User: A phenylalanine on one of the target's helices, ringed by hydrophobic binder side chains, stands out at this site. The target is from Escherichia coli DNA polymerase III subunit gamma/tau, and the design is a 63-residue minibinder.

Target: MYEGDAAYKAALDKALKPVGLSGMFGKGGYMDGPGGNVTPVTINGTVWLQGDGCKANTCGWDFIVTLYNPKTHEVVGYRYFGLDDPAYLVWFGEIGVHEFAYLVKNYVAAVN

Starting binder: MKVRMKRANSHKEALEEMLEVVDLFEEAIEVEEALGGPLDEETVEELREVRESLEKLLEKENQ

Predicted structure:
């Protein structure tokens, strides 16, 4: 565990609050996984830390993709939930054009 | 420019909202160009690719 994990979790909770998902991926849940599955990605010159998470045994149907900027503490991303009919997608954070394009391509790849 | 997307209650609604966001970003680029800024051709092409991918996926949803 590292200090960025606590800052990341706080930023995630803040970003998820307006969409009603705060605490849903919190302590003891599969959002502890983003700390263990964090990959740096550069999007148009901005370095983000990408965290991917899913529920055990349902990774194709209930997953989250997050981008965290460690300099600004911004979080953007989406959660896909396909265990209900209809399936749904929840975006969170304020998304710039390049991050939007990246995440949409990521989503299209994930659901094809 | 940054946008905050609304909660979508279906995959189709999510795709439709993503296409609306593509429109918003394209409009912002056009406004900046009209005000004397340089045309951001790379971002325009990036948005075209995104739009094409979304339209294909939305067509499959409608079948």

How do they fit together?

Expert: That residue is the target's Phe100. The binder's two helices lie against its helix, while the binder's N-terminal loop runs along the target strand carrying Trp91. All structures and changes in binding here are computed, and no measurement confirms them. Substitutions are always in the binder, and residue numbers above 63 always belong to the target.

User: The first candidate combines M5F and F25A. Loop residue Met5 touches Trp91 and Phe100, and Phe25 in the first helix covers Gly96, Val97 and Phe100. How does it fare?

Expert: The calculation disfavors it. Phe5 adds Ile95, but Ala25 reaches only Val97. Losing the ring at 25 may uncover hydrophobic surface, though either substitution could be responsible.

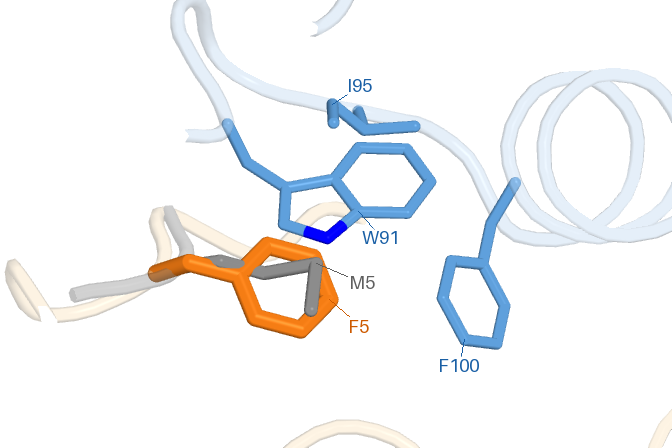
M5F beside the target's Trp91, Ile95 and Phe100, with the old side chain gray, the new one orange and target residues blue. In every panel, a dashed line is a polar contact in that particular model; only those that persist from model to model count as bonds in the text.

User: What about M5Y alone, at that same contact with Trp91 and Phe100?

Expert: It is disfavored. Tyr5 keeps both partners and adds Ile95, so the contacts don't explain the result. An aromatic ring may simply fit less comfortably than flexible methionine.

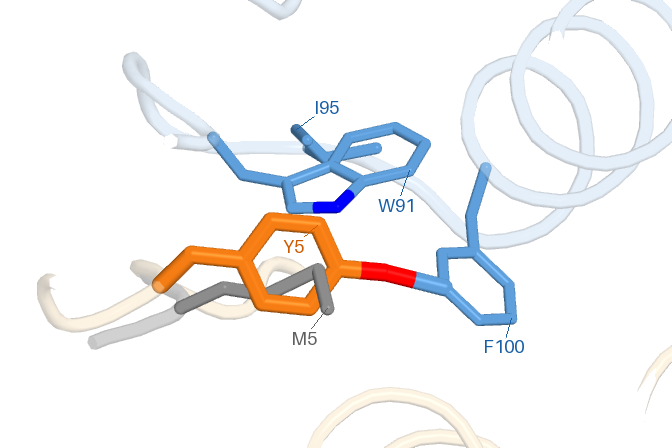
M5Y with the target's Trp91, Ile95 and Phe100.

User: And M5L, against those two rings?

Expert: The calculation has no real preference, and Met5 stays. Leucine touches the same residues, presumably because it is similar in size and hydrophobicity.

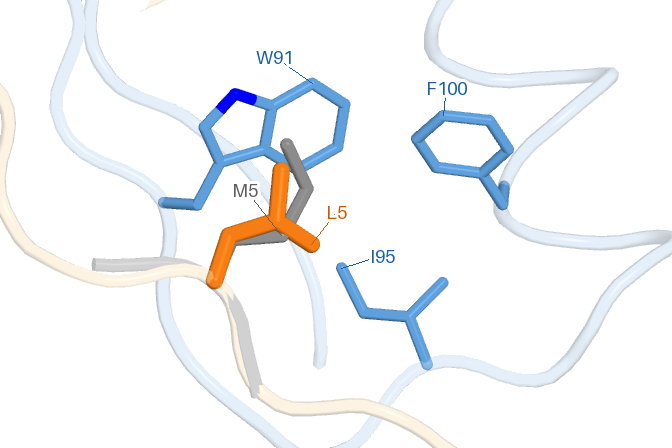
M5L near the target's Trp91, Ile95 and Phe100.

User: L47Q and L57I both fall in the second helix. Leu47 rests on Val97, while Leu57 only grazes Tyr107, Val108, Val111 and Asn112. What happens?

Expert: This pair is disfavored. Gln47 still meets Val97 and Ile57 settles on Val108, but the binder's Met18 loses Tyr107. A polar amide against valine could be costly, as could a beta-branched residue in a helix.

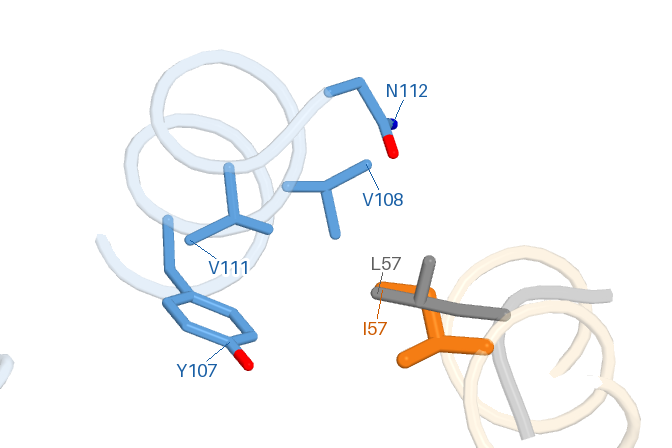
L57I with the target's Tyr107, Val108, Val111 and Asn112.

User: Take A8F with F25L. Ala8 in the loop brushes Tyr88 and Leu89, and Phe25 spans Gly96, Val97 and Phe100.

Expert: The calculation strongly disfavors them. Phe8 finds no firm packing, and Leu25 loses Gly96. Glycine has no side chain, so a flat ring may cover it especially well, although the added bulk at 8 could also matter.

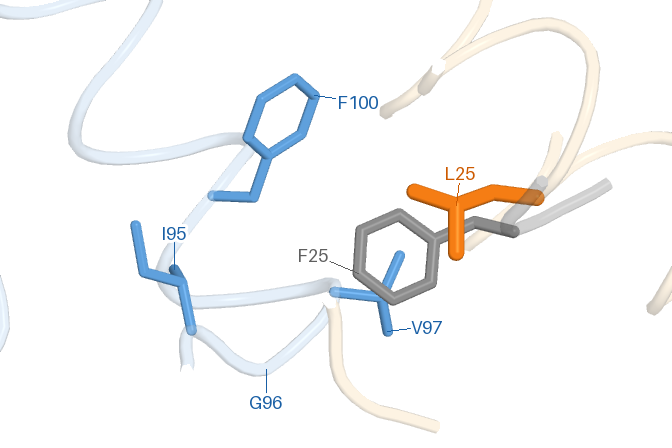
F25L beside the target's Ile95, Gly96, Val97 and Phe100.

User: F25M changes that same ring, and E49I replaces a second-helix glutamate that forms a salt bridge with Lys105. What is predicted?

Expert: The candidate is disfavored. Met25 keeps Val97 and Phe100 but misses Gly96, and Ile49 has no lasting target contact. Either the missing ring or the missing charge pair could account for it.

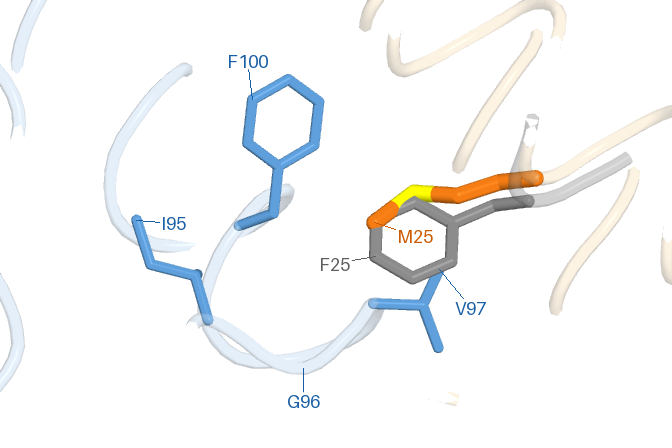
F25M with the target's Ile95, Gly96, Val97 and Phe100.

User: Does L57M matter, given Leu57's faint contact around Tyr107 and Val108?

Expert: It comes out about even and is not kept. Met57 packs against Val108, but this peripheral contact apparently adds little.

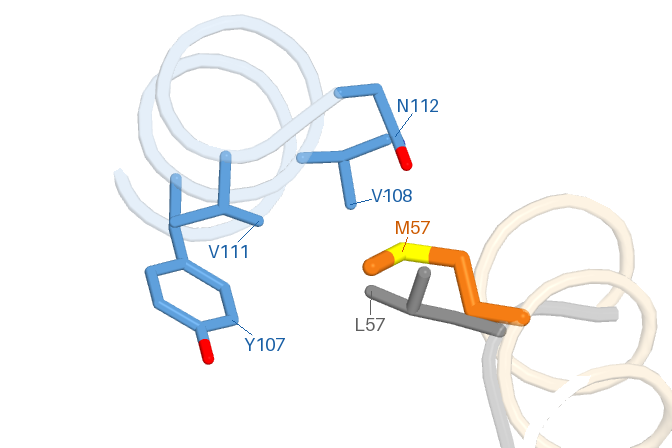
L57M near the target's Tyr107, Val108, Val111 and Asn112.

User: His11, at the start of the first helix, lies against Tyr107 and hydrogen-bonds to it. It also has a backbone bond with Ala87. What does H11L do?

Expert: It is favored by the calculation and becomes the current lead. Leu11 keeps the backbone bond and trades Tyr107 for Leu89. Elsewhere in the binder, Arg7 bonds to the backbone of the target's Val19, Leu57 meets Tyr107, and Glu46 switches from His98 to Lys105. Leucine probably suits this largely nonpolar patch, though those shifts may contribute.

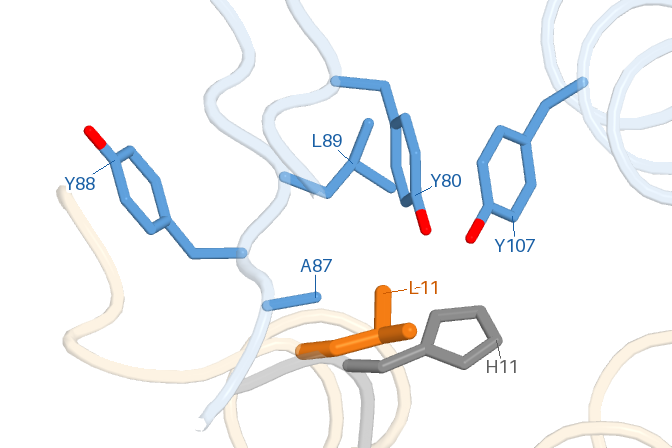
H11L among the target's Tyr80, Ala87, Tyr88, Leu89 and Tyr107.

User: In this lead, Met18 of the first helix touches Leu89, Trp91, Phe100 and Val104. How about M18Q?

Expert: The calculation disfavors it. Gln18 keeps Trp91 and Phe100 and reaches Tyr107, but loses Leu89 and Val104. Burying an amide among hydrophobic groups likely costs hydration without supplying replacement hydrogen bonds.

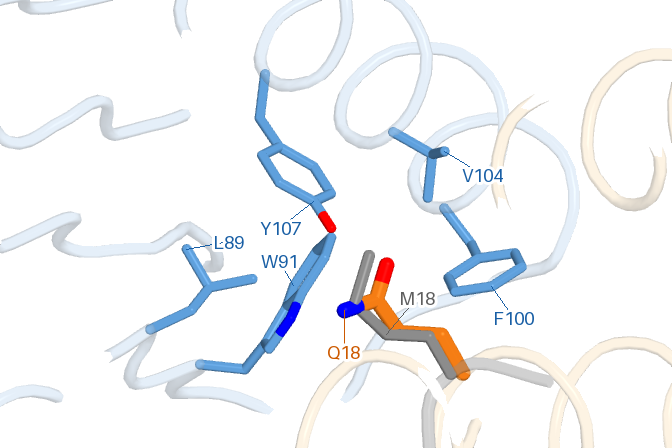
M18Q with the target's Leu89, Trp91, Phe100, Val104 and Tyr107.

User: Consider M5P with N9I, both in the loop. Met5 lies on Trp91 and Phe100, and Asn9 scarcely reaches Pro86.

Expert: Together they are disfavored. Pro5 makes no stable target contact, Ile9 only skims Tyr88, and the binder's Arg7 loses its bond to the target's Val19. The loop seems to sit less well.

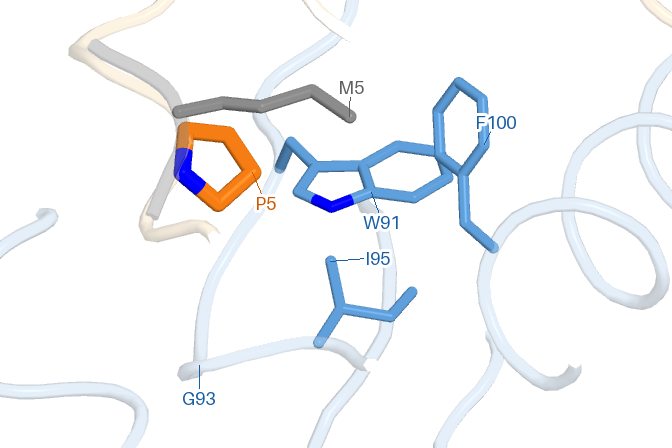
M5P beside the target's Trp91, Gly93, Ile95 and Phe100.

User: What if M5P alone replaces that contact with Trp91 and Phe100?

Expert: It is neither favored nor disfavored, so the lead is unchanged. Pro5 touches Trp91 and Phe92, while the binder's Glu17 and Val21 pick up Trp91, perhaps compensating for methionine. That points to N9I, at least alongside proline, as the previous candidate's problem.

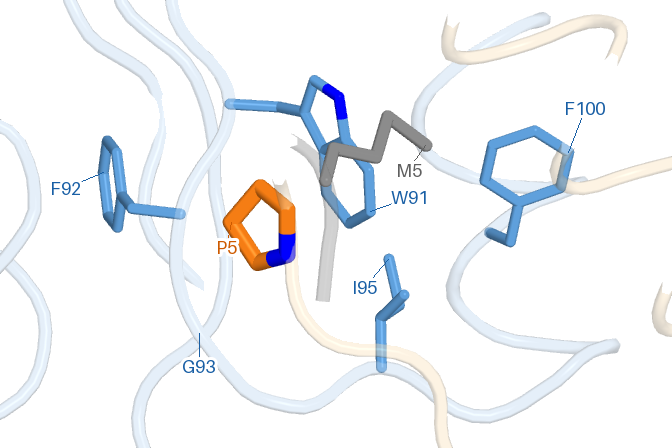
M5P with the target's Trp91, Phe92, Gly93, Ile95 and Phe100.

User: Next is S10Q with L11R. Ser10 in the loop touches Pro86, and Leu11 has Leu89 plus its backbone bond to Ala87.

Expert: That combination is disfavored. Gln10 stays on Pro86, while Arg11 keeps the backbone bond and hydrogen-bonds to Tyr80 but leaves Leu89. A charge may suit this patch poorly, though Gln10's share is unknown.

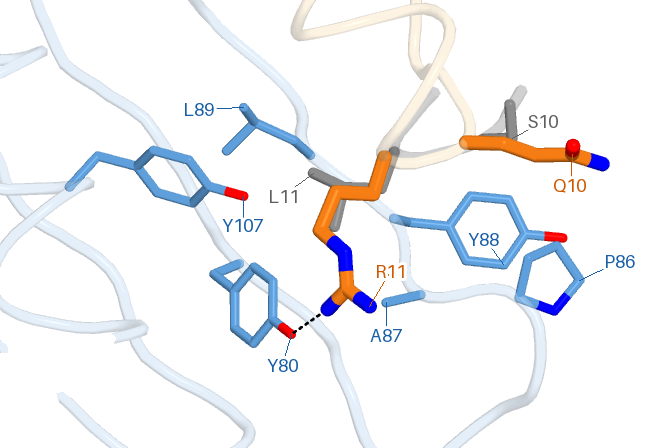
L11R and S10Q near the target's Tyr80, Pro86, Ala87, Tyr88, Leu89 and Tyr107.

User: K6G and E17Q replace Lys6 in the loop and Glu17 in the first helix, neither of which has a steady target contact. What is the result?

Expert: The calculation favors the pair, and both join H11L in the current lead. Gly6 makes a backbone hydrogen bond with Trp91, the binder's Ala8 makes one with Leu89, and its Arg7 lies on Tyr88 and Val90. The binder's Leu11 and Met18 leave Leu89. Glycine's flexibility may let the loop pair with the target strand. Gln17 still has no steady contact, but a contribution from it cannot be excluded.

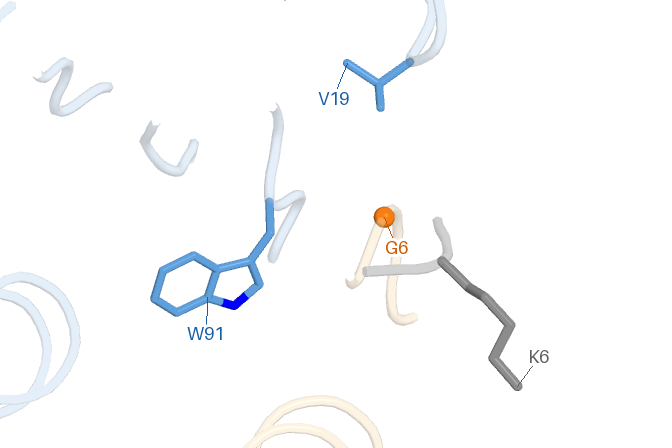
K6G with the target's Val19 and Trp91.

User: Lys2, at the tip of the loop, forms a salt bridge with Glu74 and leans on Glu94 and Ile95. How does K2R compare?

Expert: The prediction is essentially a tie, and lysine remains. Arginine preserves all those contacts, so either long, positive side chain appears to serve.

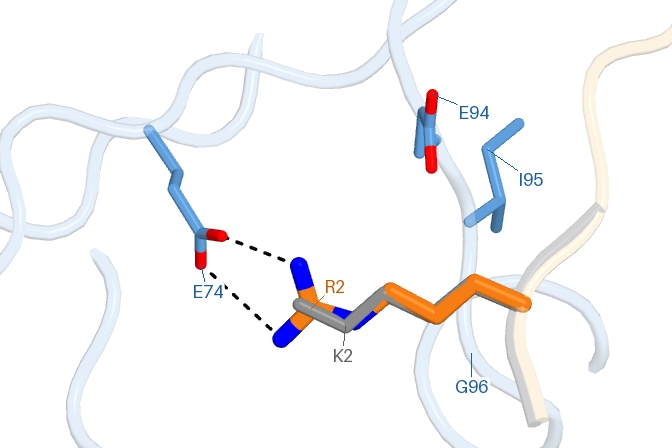
K2R beside the target's Glu74, Glu94, Ile95 and Gly96.

User: And S10G with L35N? Ser10 touches Pro86, while Leu35 in the first helix has no steady target partner.

Expert: They are disfavored by the calculation. Gly10 takes over the backbone bond to Ala87, and the binder's Leu11 loses both that bond and its packing on Tyr80 and Tyr88. Asn35 stays off the target, but might weaken its own helix.

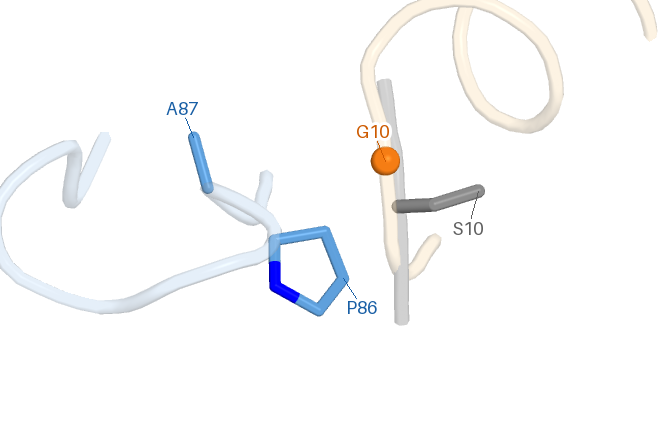
S10G with the target's Pro86 and Ala87.

User: What of L11M with L54N? Leu11 now nestles against Tyr80, Ala87 and Tyr88, and Leu54 in the second helix contacts Val104.

Expert: This candidate is heavily disfavored. Met11 keeps Tyr80 and Ala87 and swaps Tyr88 for Leu89 and Tyr107. Asn54 hardly reaches Val104, and the binder's Leu57 loses Val108. A short polar residue at 54 is a plausible cause, but is not tested alone.

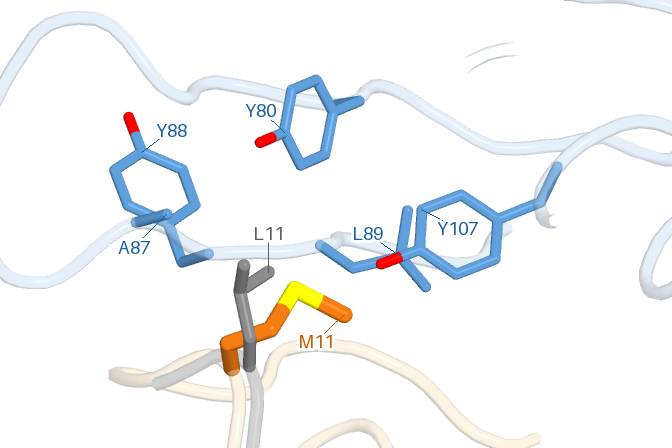
L11M among the target's Tyr80, Ala87, Tyr88, Leu89 and Tyr107.

User: A14Q changes a first-helix alanine lying on Leu89, and E49R changes the glutamate paired with Lys105. How does that go?

Expert: The calculation disfavors it. Gln14 adds Trp91, but the binder's Gly6 loses its backbone bond and Arg7 loses its packing, suggesting that the larger residue crowds the loop. Arg49 loses the salt bridge and may repel Lys105.

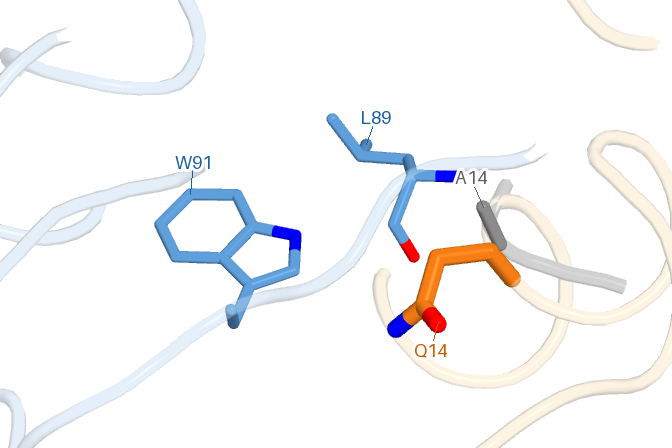
A14Q with the target's Leu89 and Trp91.

User: Suppose K2I comes with L11R. Lys2 has Glu74, Glu94 and Ile95, and Leu11 has Tyr80, Ala87 and Tyr88.

Expert: The pair is disfavored by a wide margin. Ile2 keeps its packing but cannot form the salt bridge. Arg11 hydrogen-bonds to Tyr80 but loses leucine's packing, and the Ala87 backbone bond passes to the binder's Ser10. Both ends of the loop lose an anchor, so either could contribute.

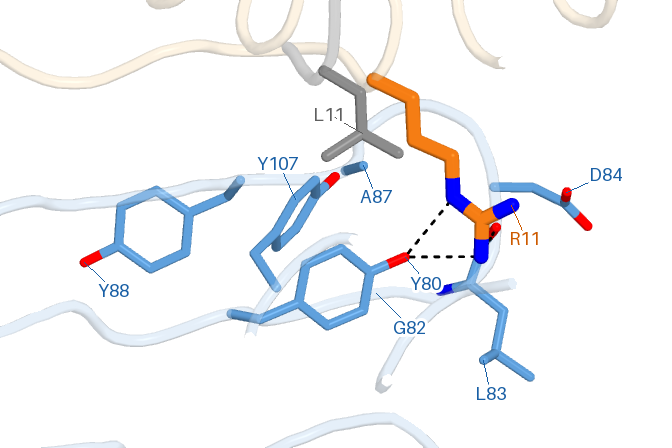
L11R near the target's Tyr80, Gly82, Leu83, Asp84, Ala87, Tyr88 and Tyr107.

User: What does M5P do in the current lead, where Met5 still touches Trp91 and Phe100?

Expert: Here the calculation strongly disfavors it. Pro5 touches Trp91 and Ile95, but the binder's Gly6 loses its backbone bond and Arg7 leaves Tyr88 and Val90. Proline's rigid backbone probably disrupts strand pairing that the earlier lead lacks, which would explain why it is neutral there.

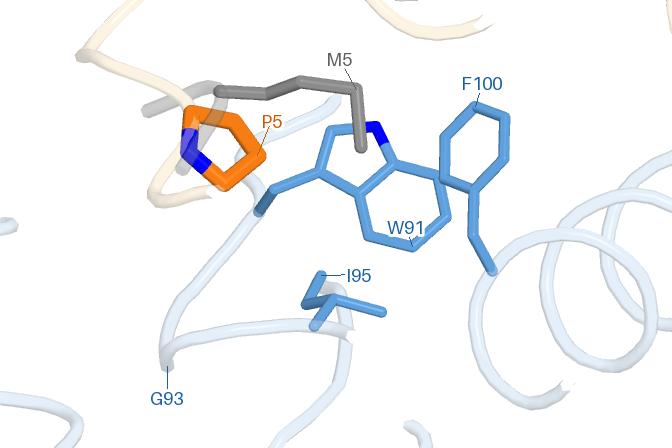
M5P beside the target's Trp91, Gly93, Ile95 and Phe100.

User: Which design comes out best overall?

Expert: The one carrying K6G, H11L and E17Q. It is strongly favored over the start, and its interface is predicted with confidence.

Final binder: MKVRMGRANSLKEALEQMLEVVDLFEEAIEVEEALGGPLDEETVEELREVRESLEKLLEKENQ

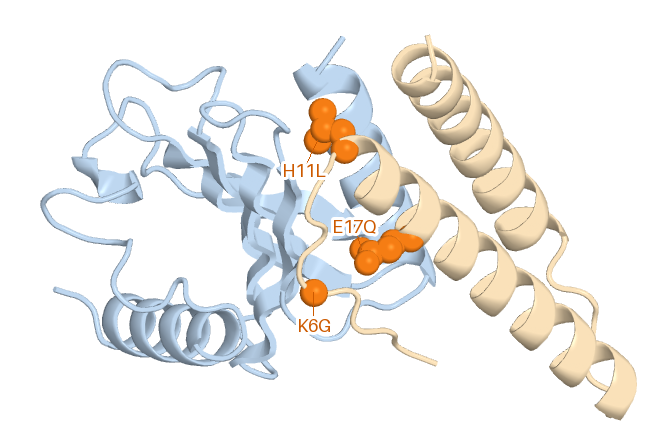
The final complex, with the target pale blue, the binder pale orange and side chains that differ from the start as orange spheres.

User: What does this target want from a binder?

Expert: The predictions favor hydrophobic cover around its Trp91, Val97, Phe100 and Val104. The binder supplies this with Met5 (leucine does about as well in the starting design), Met18, Val21, Val22, Phe25, Leu47, Val50 and Leu54, with Leu11 near Tyr80 and Tyr88. They also favor a loop whose backbone pairs with the target through binder positions 3, 6 and 8, with glycine at 6 and a small residue at 14. At the edges, keep lysine or arginine at 2 for Glu74, and glutamate at 49 for Lys105.

Avoid aromatic rings at 5, proline there once the loop is paired, and glutamine at 18. Smaller residues at 25, arginine at 11 and polar residues at 47 or 54 also look unfavorable, though that evidence, like the case for positions 6, 14 and 49 and for the charge at 2, comes from paired substitutions.